The starting design was a 72-residue minibinder set against a bacterial MaoC family dehydratase. It met mostly loops on the target, using its second and fourth helices, the loop after the second helix, and residues at both ends of its chain.

Target sequence: MAARFFDNIAALAEQIGQPLGHSAWMTIDQARITAFANATDDRQWIHVDEARARAESPFGAPVAHGFLTLSLLPRLTGEVFHVAGITTRINYGLDRLRFIAPVVVDSRVSAAVTLSAIDDRGDGRYLVRTAVTVEIEGGDKPALLADSLTLYIE

Starting binder sequence: GKVKILTYDELMAFLEESKPAIKKMNFAEKNALFAKVVASEPEPIEDDDEYDALNQAIIDAFGPQYQPFLDW

Co-folded model of the target and the binder:
């Protein structure tokens, strides 16, 4: 997916309420899931025990941690749009996050981004609010919904 | 494929009504039904008490061994 480029915050603001696009699809393989499990010490069998998950899990296969999927947002949303003239971007946080559906191993995910609002904080600082849906290829439900907050400093 | 999304009230009624039958199901039957119940859940439930009640009703019906599948 080709990223959208905006000359400045004012240009971006023209898209408030509008979809900005989708990231490319990313495959969530077992190596990534196991690496995340090891990094977070969350090695529950539903994530890392491939044989047991395929035999005993109601999901039929290993699944990614919800937090693994969340952790991809900077990478995925960074593929969607860029604003020129920005010195610093700060991961400010989230207003809301809901985990909806598990990501079964070897599924592909993509972030769909809608621009919700831009709050002028003064001194060249803008709080950019995006509604992010992480879609699962072929799935009926998204993996997660997030109201993401990024502070843009000119 | 499409899965029918149920309202909170529909899911709670289903779980209450189906609990005796679920308790008699074998492992494969419970897994298949659990997957359908989870897939049928509505969009995020904003009421925290309803969210907690639904998850508890699922565990009450399916048993505590299903807790990990709500905490992925």
């Amino acid at each position: 997916m080709a990223a959208r480029f905006f000359d400045n915050i004012a240009a971006l603001a023209e898209q408030i309420g509008q979809p900005l696009g989708h990231s490319a699809w990313m495959t969530i393989d077992q190596a990534r899931i196991t690496a995340f499990a090891n990094a977070t010490d969350d090695r529950q069998w539903i994530h890392v025990d491939e044989a047991r998950a395929r035999a005993e899990s109601p999901f039929g296969a290993p699944v990614a941690h919800g937090f693994l999927t969340l952790s991809l947002l900077p990478r995925l949303t960074g593929e969607v749009f860029h604003v020129a003239g920005i010195t610093t971007r700060i991961n400010y946080g989230l207003d809301r996050l809901r985990f909806i559906a598990p990501v079964v191993v070897d599924s592909r995910v993509s972030a769909a981004v809608t621009l919700s609002a831009i709050d002028d904080r003064g001194d060249g600082r803008y709080l950019v609010r995006t509604a992010v849906t992480v879609e699962i290829e072929g799935g009926d439900k998204p993996a997660l919904l997030a109201d993401s907050l990024t502070l843009y400093i000119e | 494929g499409k899965v029918k999304i149920l309202t909170y009230d529909e899911l709670m009624a289903f779980l209450e009504e189906s609990k005796p039958a679920i308790k008699k199901m074998n492992f494969a039957e419970k897994n298949a039904l659990f997957a359908k119940v989870v897939a049928s859940e509505p969009e995020p439930i904003e009421d925290d008490d309803e969210y907690d009640a639904l998850n508890q009703a699922i565990i009450d019906a399916f048993g505590p061994q299903y807790q990990p599948f709500l905490d992925w």

Every structure and outcome described here was computed, and none was measured.

From the binder's second helix, Phe27 lay against target Glu56, Asn31 hydrogen-bonded to that residue's backbone, and Asn31 and Phe34 rested on target Pro58. Binder Val38, Ala39 and Glu41 made backbone hydrogen bonds to target Lys141, as binder Val3 did to target Asp140. Binder Pro44 sat against target Arg98, Ile100 and Leu145. Near the binder's C-terminus, Phe69 met target Trp45, Ile46, Pro58 and Phe59, while Trp72 lay among target Phe59, Gly66 and the stretch from Phe99 to Pro102.

Each candidate was made from the incumbent, the best design up to that point.

## Candidate 1: position 5

The predicted affinity for p.Ile5Gln was essentially unaltered. Isoleucine in this binder loop had only grazed target Lys141, whereas glutamine settled against it. The closer contact brought no evident benefit, and the starting design remained the incumbent.

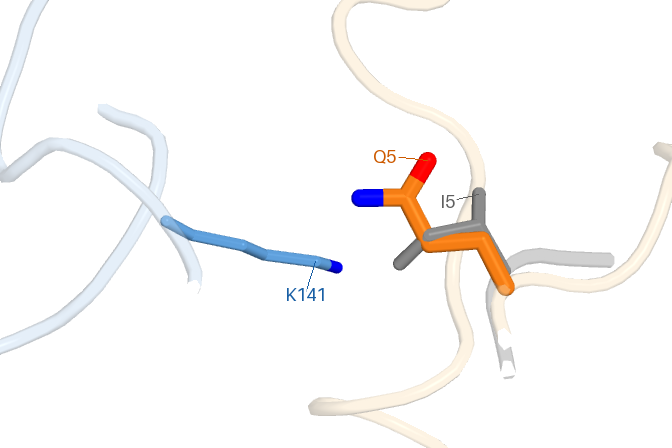
The p.Ile5Gln mutation beside target Lys141, with the old side chain in gray, the new one in orange and the target residue in blue. Dashes in these pictures mark polar contacts in a single prediction; the text goes by what most predictions agree on, which may be fewer bonds.

## Candidate 2: positions 34 and 41

The p.Phe34Tyr/p.Glu41Tyr change was predicted to hurt binding. Binder Tyr34 still rested on target Pro58, and Tyr41 kept the backbone hydrogen bond to target Lys141. Elsewhere, binder Glu46 gained a salt bridge with target Arg98, while binder Val3 lost its bond to target Asp140. These contacts did not clearly explain the decline, and neither mutation could be blamed individually. Both were dropped.

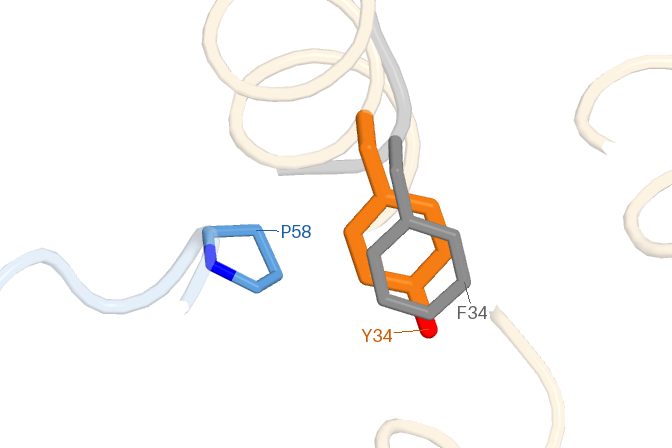
The p.Phe34Tyr mutation with target Pro58.

## Candidate 3: position 41

Taken alone, the p.Glu41Ile variant was predicted to bind the target more tightly than the incumbent. The hydrogen bond to target Lys141 came from the binder's backbone and persisted, so the contacts offered no explanation. One possibility is that isoleucine, which branches close to the backbone, favored a loop shape suited to that bond. This candidate became the incumbent.

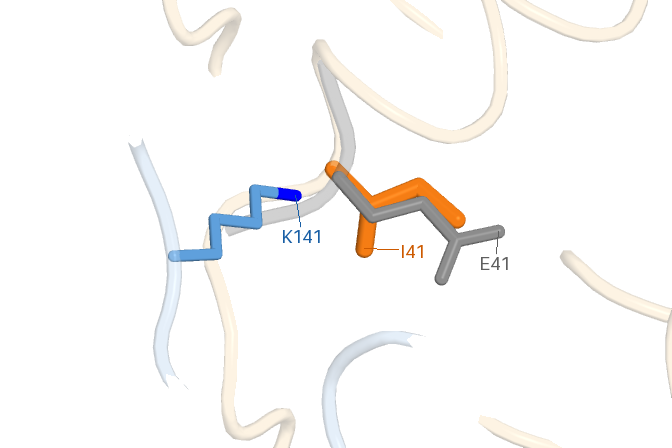
The p.Glu41Ile mutation next to target Lys141.

## Candidate 4: position 27

All told, the p.Phe27Leu variant bound the target more strongly in the model. Leucine in the binder's second helix leaned on target Glu56, as phenylalanine had, and binder Pro68 gained contact with target Gln44. A smaller aliphatic side chain may have fitted beside the glutamate more easily than a rigid ring, letting the binder settle. Leu27 was carried forward with Ile41.

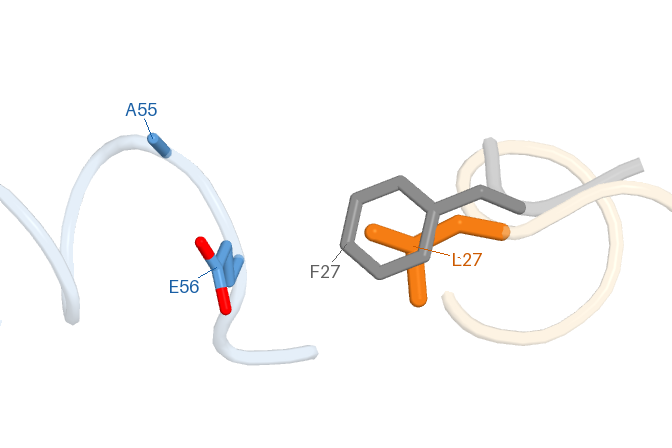
The p.Phe27Leu mutation with target Ala55 and Glu56.

## Candidate 5: position 69

The computed affinity for p.Phe69His was severely compromised. In the incumbent, this phenylalanine of the fourth helix touched target Trp45, Ile46, Ser57, Pro58 and Phe59. Histidine retained most of that patch but lost target Ile46. Its smaller, more polar ring was probably a poor match for such a hydrophobic surface, and the binder kept Phe69.

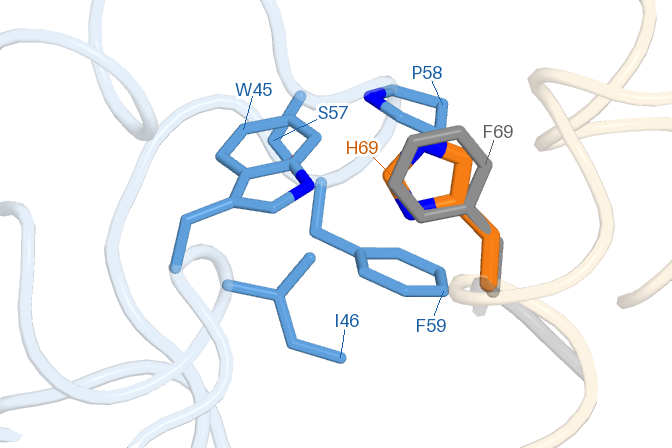
The p.Phe69His mutation among target Trp45, Ile46, Ser57, Pro58 and Phe59.

## Candidate 6: position 72

The p.Trp72Arg change was predicted to hurt binding badly. The binder's terminal tryptophan had nestled among target Phe59, Gly66, Phe99, Ile100, Ala101 and Pro102, with a hydrogen bond joining its backbone to that of Gly66. Arginine lost the bond and merely brushed target Gly66 and Phe99, and binder Pro68 left target Gln44. A flexible, charged side chain presumably could not replace a broad ring in this largely nonpolar site. The incumbent stood.

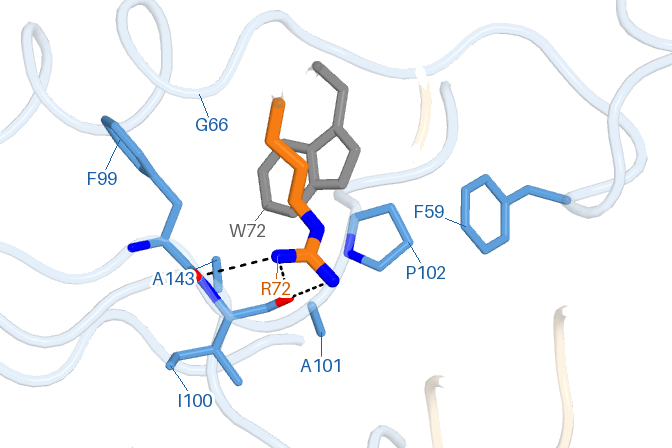
The p.Trp72Arg mutation with target Phe59, Gly66, Phe99 to Pro102 and Ala143.

## Candidate 7: positions 41 and 72

The p.Ile41Glu/p.Trp72Met variant was expected to bind far less tightly than the incumbent. Binder Glu41 kept the backbone bond to target Lys141. Binder Met72 preserved the bond to target Gly66 and contact with Phe59 and Pro102, but exchanged the target's Phe99 to Ala101 for Ile46 and Val63. Binder Ile45 also lost a backbone hydrogen bond to target Arg98. Restoring glutamate undid an earlier gain, so methionine could not be assigned the whole loss. Neither mutation was kept.

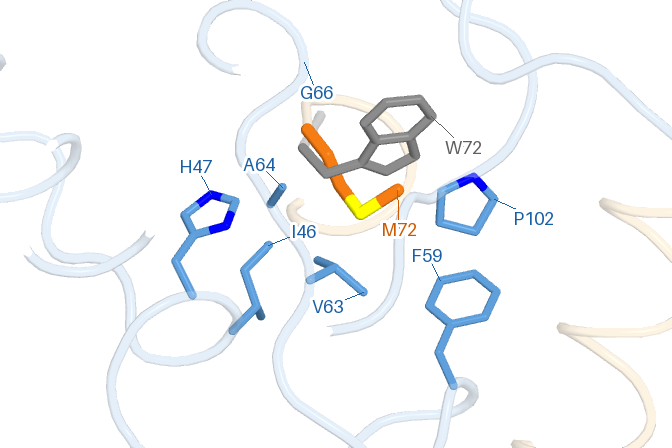
The p.Trp72Met mutation amid target residues including Ile46, Phe59, Val63, Gly66 and Pro102.

## Candidate 8: position 41

Overall, the p.Ile41Gln variant was modelled as binding more weakly. The backbone bond to target Lys141 survived again, leaving the contacts uninformative. Because neutral glutamine also fell short of isoleucine, the earlier gain probably owed something to shape or hydrophobicity, beyond the removal of a charge. The binder retained Ile41.

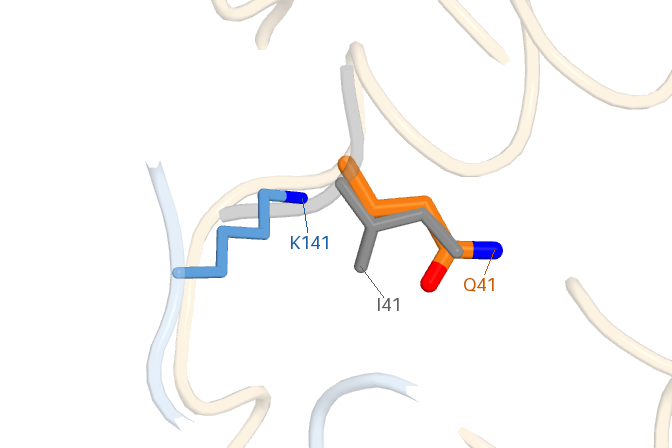
The p.Ile41Gln mutation beside target Lys141.

## Candidate 9: position 31

Predicted affinity for p.Asn31Gly was greatly compromised. Asparagine had hydrogen-bonded to the backbone of target Glu56 and lain against Pro58. Glycine, with no side chain, lost the bond and scarcely reached the proline. Binder Pro68 and Phe69 also parted from target Gln44 and Ser57, respectively. Besides removing an anchor, glycine may have loosened the second helix, and it was not carried forward.

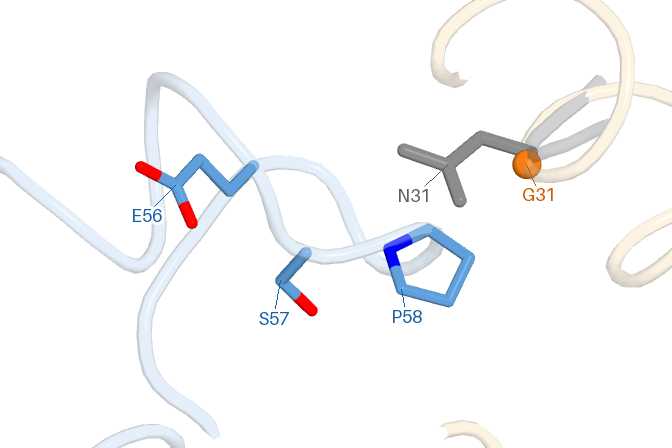
The p.Asn31Gly mutation with target Glu56, Ser57 and Pro58.

## Candidate 10: positions 40 and 46

The p.Ser40Glu/p.Glu46Gln change hurt computed binding severely. Binder position 40 made only glancing contact with target Lys141, before and after. Binder Glu46, however, had formed a salt bridge with target Arg96, which neutral glutamine hardly touched, and binder Pro44 came away from target Leu145. The missing charge pair was a plausible cause, although neither mutation was tested alone. Both were discarded.

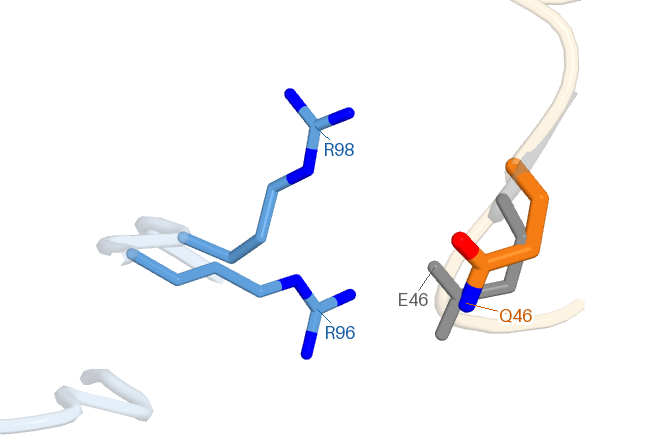
The p.Glu46Gln mutation near target Arg96 and Arg98.

## Candidate 11: position 72

On its own, p.Trp72Gln was predicted to leave the binder holding far less tightly than the incumbent. Glutamine kept the backbone bond to target Gly66, touched Pro102 and added a hydrogen bond to the backbone of target Ile100. It gave up the rest of tryptophan's packing, which suggests that a new polar bond could not repay the loss of buried nonpolar surface. Trp72 stayed in the binder.

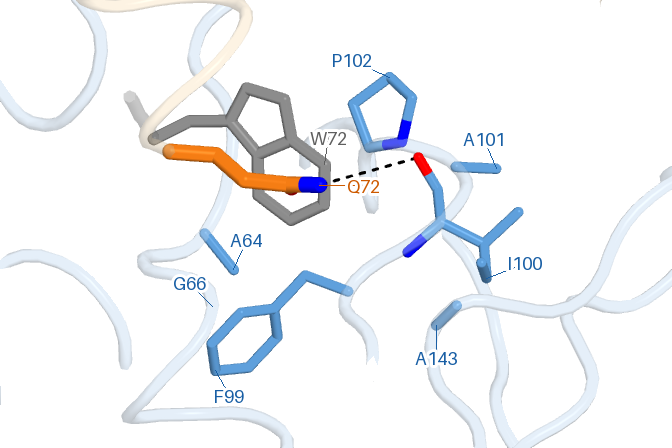
The p.Trp72Gln mutation amid target residues including Gly66, Ile100 and Pro102.

## Candidate 12: positions 43 and 68

All told, the p.Glu43Asp/p.Pro68Val variant was computed to bind more strongly. In the binder's loop, Glu43 had rested against target Ile100 and Lys141; the shorter aspartate stayed on Ile100 and formed a salt bridge with the lysine. In the fourth helix, Val68 kept proline's contact with target Gln44 and also reached target Ile46. Binder Ile45 lost its backbone bond to target Arg98. Better charge pairing, wider hydrophobic contact or both could have produced the gain, and the pair entered the incumbent together.

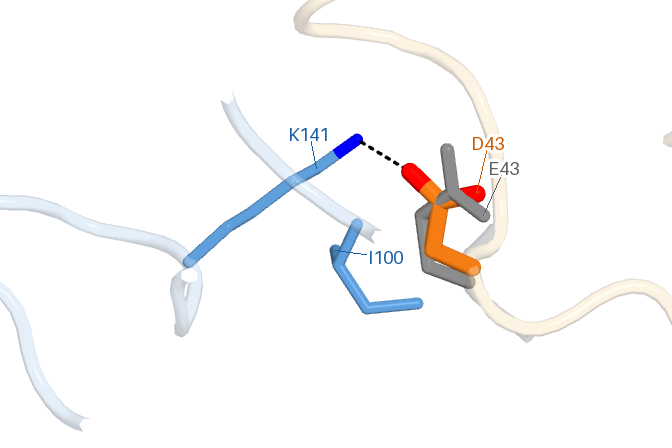
The p.Glu43Asp mutation with target Ile100 and Lys141.

## Candidate 13: position 31

The modelled affinity for p.Asn31His was compromised. Histidine reproduced asparagine's bond to the backbone of target Glu56 and its contact with Pro58. However, binder Leu27 lost touch with target Glu56, even as binder Ile45 regained its bond to target Arg98. The bulkier ring may have disturbed the fit one helical turn away. The incumbent kept Asn31.

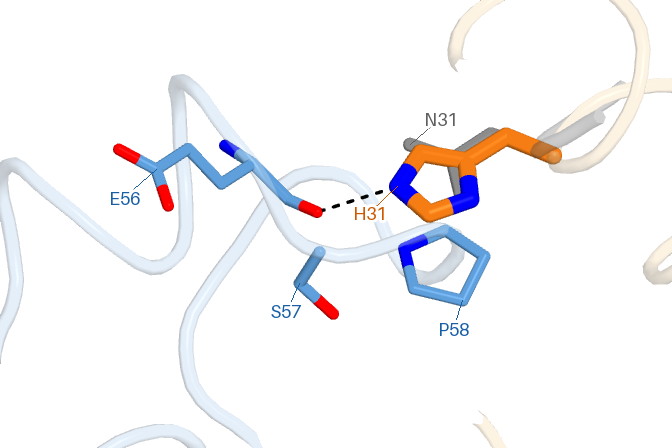
The p.Asn31His mutation beside target Glu56, Ser57 and Pro58.

## Candidate 14: position 27

The p.Leu27His change was expected to hurt binding. Histidine lay against target Glu56, like leucine, and even added a hydrogen bond to its backbone, so the contacts did not account for the result. Together with the phenylalanine comparison, it suggested that rings suited this spot less well than leucine, which was retained.

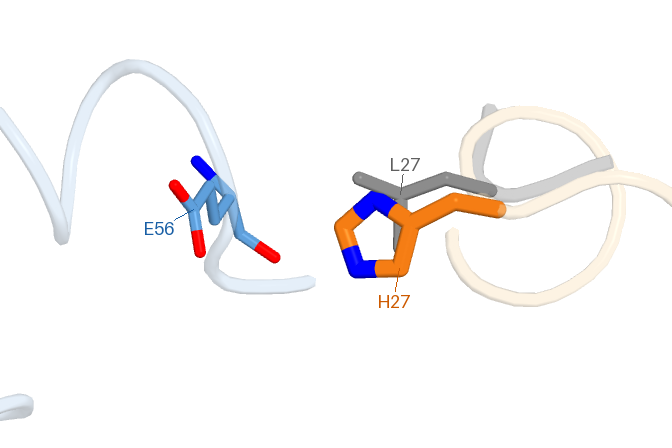
The p.Leu27His mutation next to target Glu56.

## Candidate 15: position 69

Taken alone, the p.Phe69Leu variant was predicted to bind much less tightly than the incumbent. Leucine held on to target Ile46, Pro58 and Phe59 but lost Trp45 and Ser57, while binder Ile45 recovered its bond to target Arg98. Histidine had offered a ring and leucine offered hydrophobicity, yet this patch apparently needed both. The incumbent was unchanged.

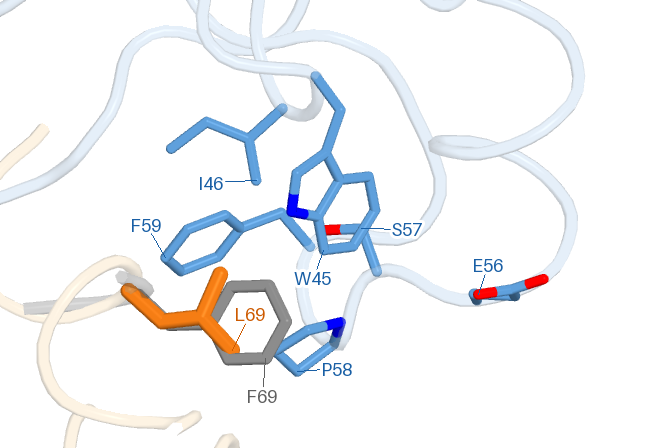
The p.Phe69Leu mutation with target Trp45, Ile46 and Glu56 to Phe59.

## Candidate 16: position 35

On balance, the p.Ala35Trp variant bound far more weakly in the prediction. Alanine in the second helix had only skimmed target Pro58. Tryptophan reached target Phe59, but binder Trp72 lost its packing against target Gly66 and Phe99. Since both tryptophans bordered the same phenylalanine, the newcomer may have crowded the terminal residue out of its best position. The binder kept Ala35.

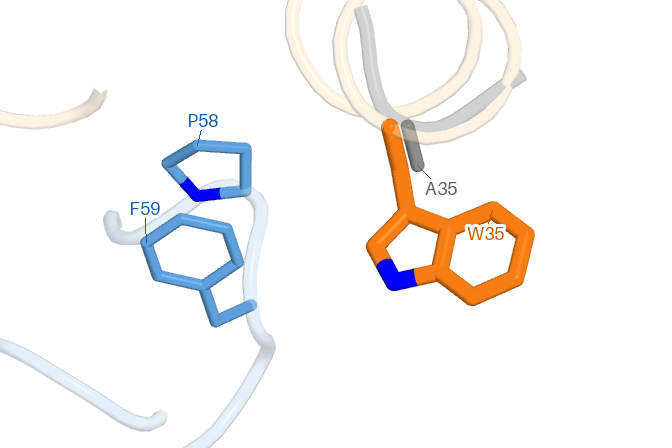
The p.Ala35Trp mutation beside target Pro58 and Phe59.

## Candidate 17: positions 27 and 35

Predicted affinity for p.Leu27Ser/p.Ala35Thr was about unaltered. Binder Ser27 gave up leucine's contact with target Glu56 and found no lasting replacement. Binder Thr35 turned alanine's faint touch on target Pro58 into a hydrogen bond to its backbone, and binder Ile45 regained its bond to target Arg98. Gains and losses may have cancelled, or each may have mattered little. The incumbent stood.

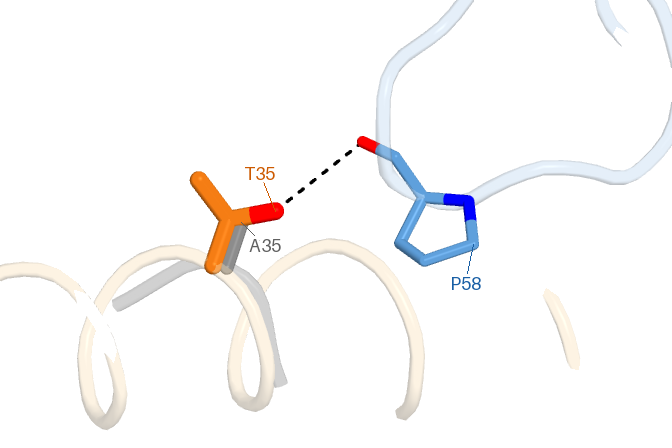
The p.Ala35Thr mutation with target Pro58.

## The final design and the target's preferences

The best design overall was candidate 12, carrying p.Phe27Leu/p.Glu41Ile/p.Glu43Asp/p.Pro68Val. It was predicted to be far better than the starting design, and its interface was modelled with confidence.

Final binder sequence: GKVKILTYDELMAFLEESKPAIKKMNLAEKNALFAKVVASIPDPIEDDDEYDALNQAIIDAFGPQYQVFLDW

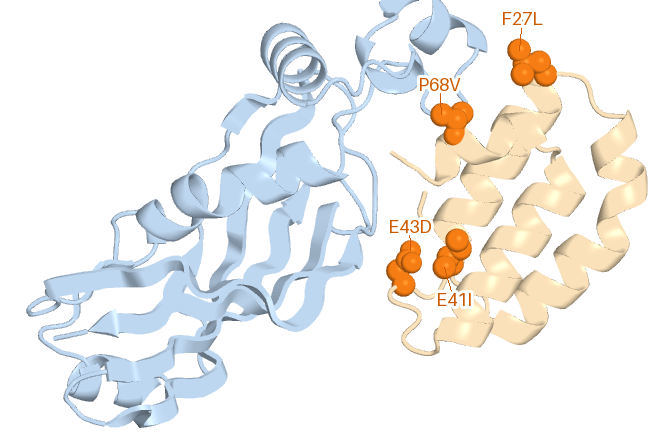
The whole final complex, with the target in pale blue, the binder in pale orange and the side chains that differ from the start as orange spheres.

The predictions favored a binder anchored by large aromatic side chains: Phe69 on the target patch around Trp45, Ile46 and Pro58, and Trp72 between target Phe59, Gly66 and Phe99 to Pro102. On the binder's second helix, they preferred compact, polar Asn31 for bonding to the backbone of target Glu56, with leucine rather than a ring at position 27.

In the following loop, they favored isoleucine at binder position 41, where the backbone joined those of Val38 and Ala39 in holding target Lys141. Acidic binder residues at 43 and 46, facing target Lys141 and Arg96, and valine at 68, reaching target Ile46, also appeared useful, although that evidence came only from paired mutations.

The changes to avoid, according to the predictions, were smaller or more polar replacements at binder positions 69 and 72, glycine or histidine at 31, glutamate or glutamine at 41, and a side chain as bulky as tryptophan at 35. An added hydrogen bond or contact was a poor trade whenever it cost the aromatic anchors their fit.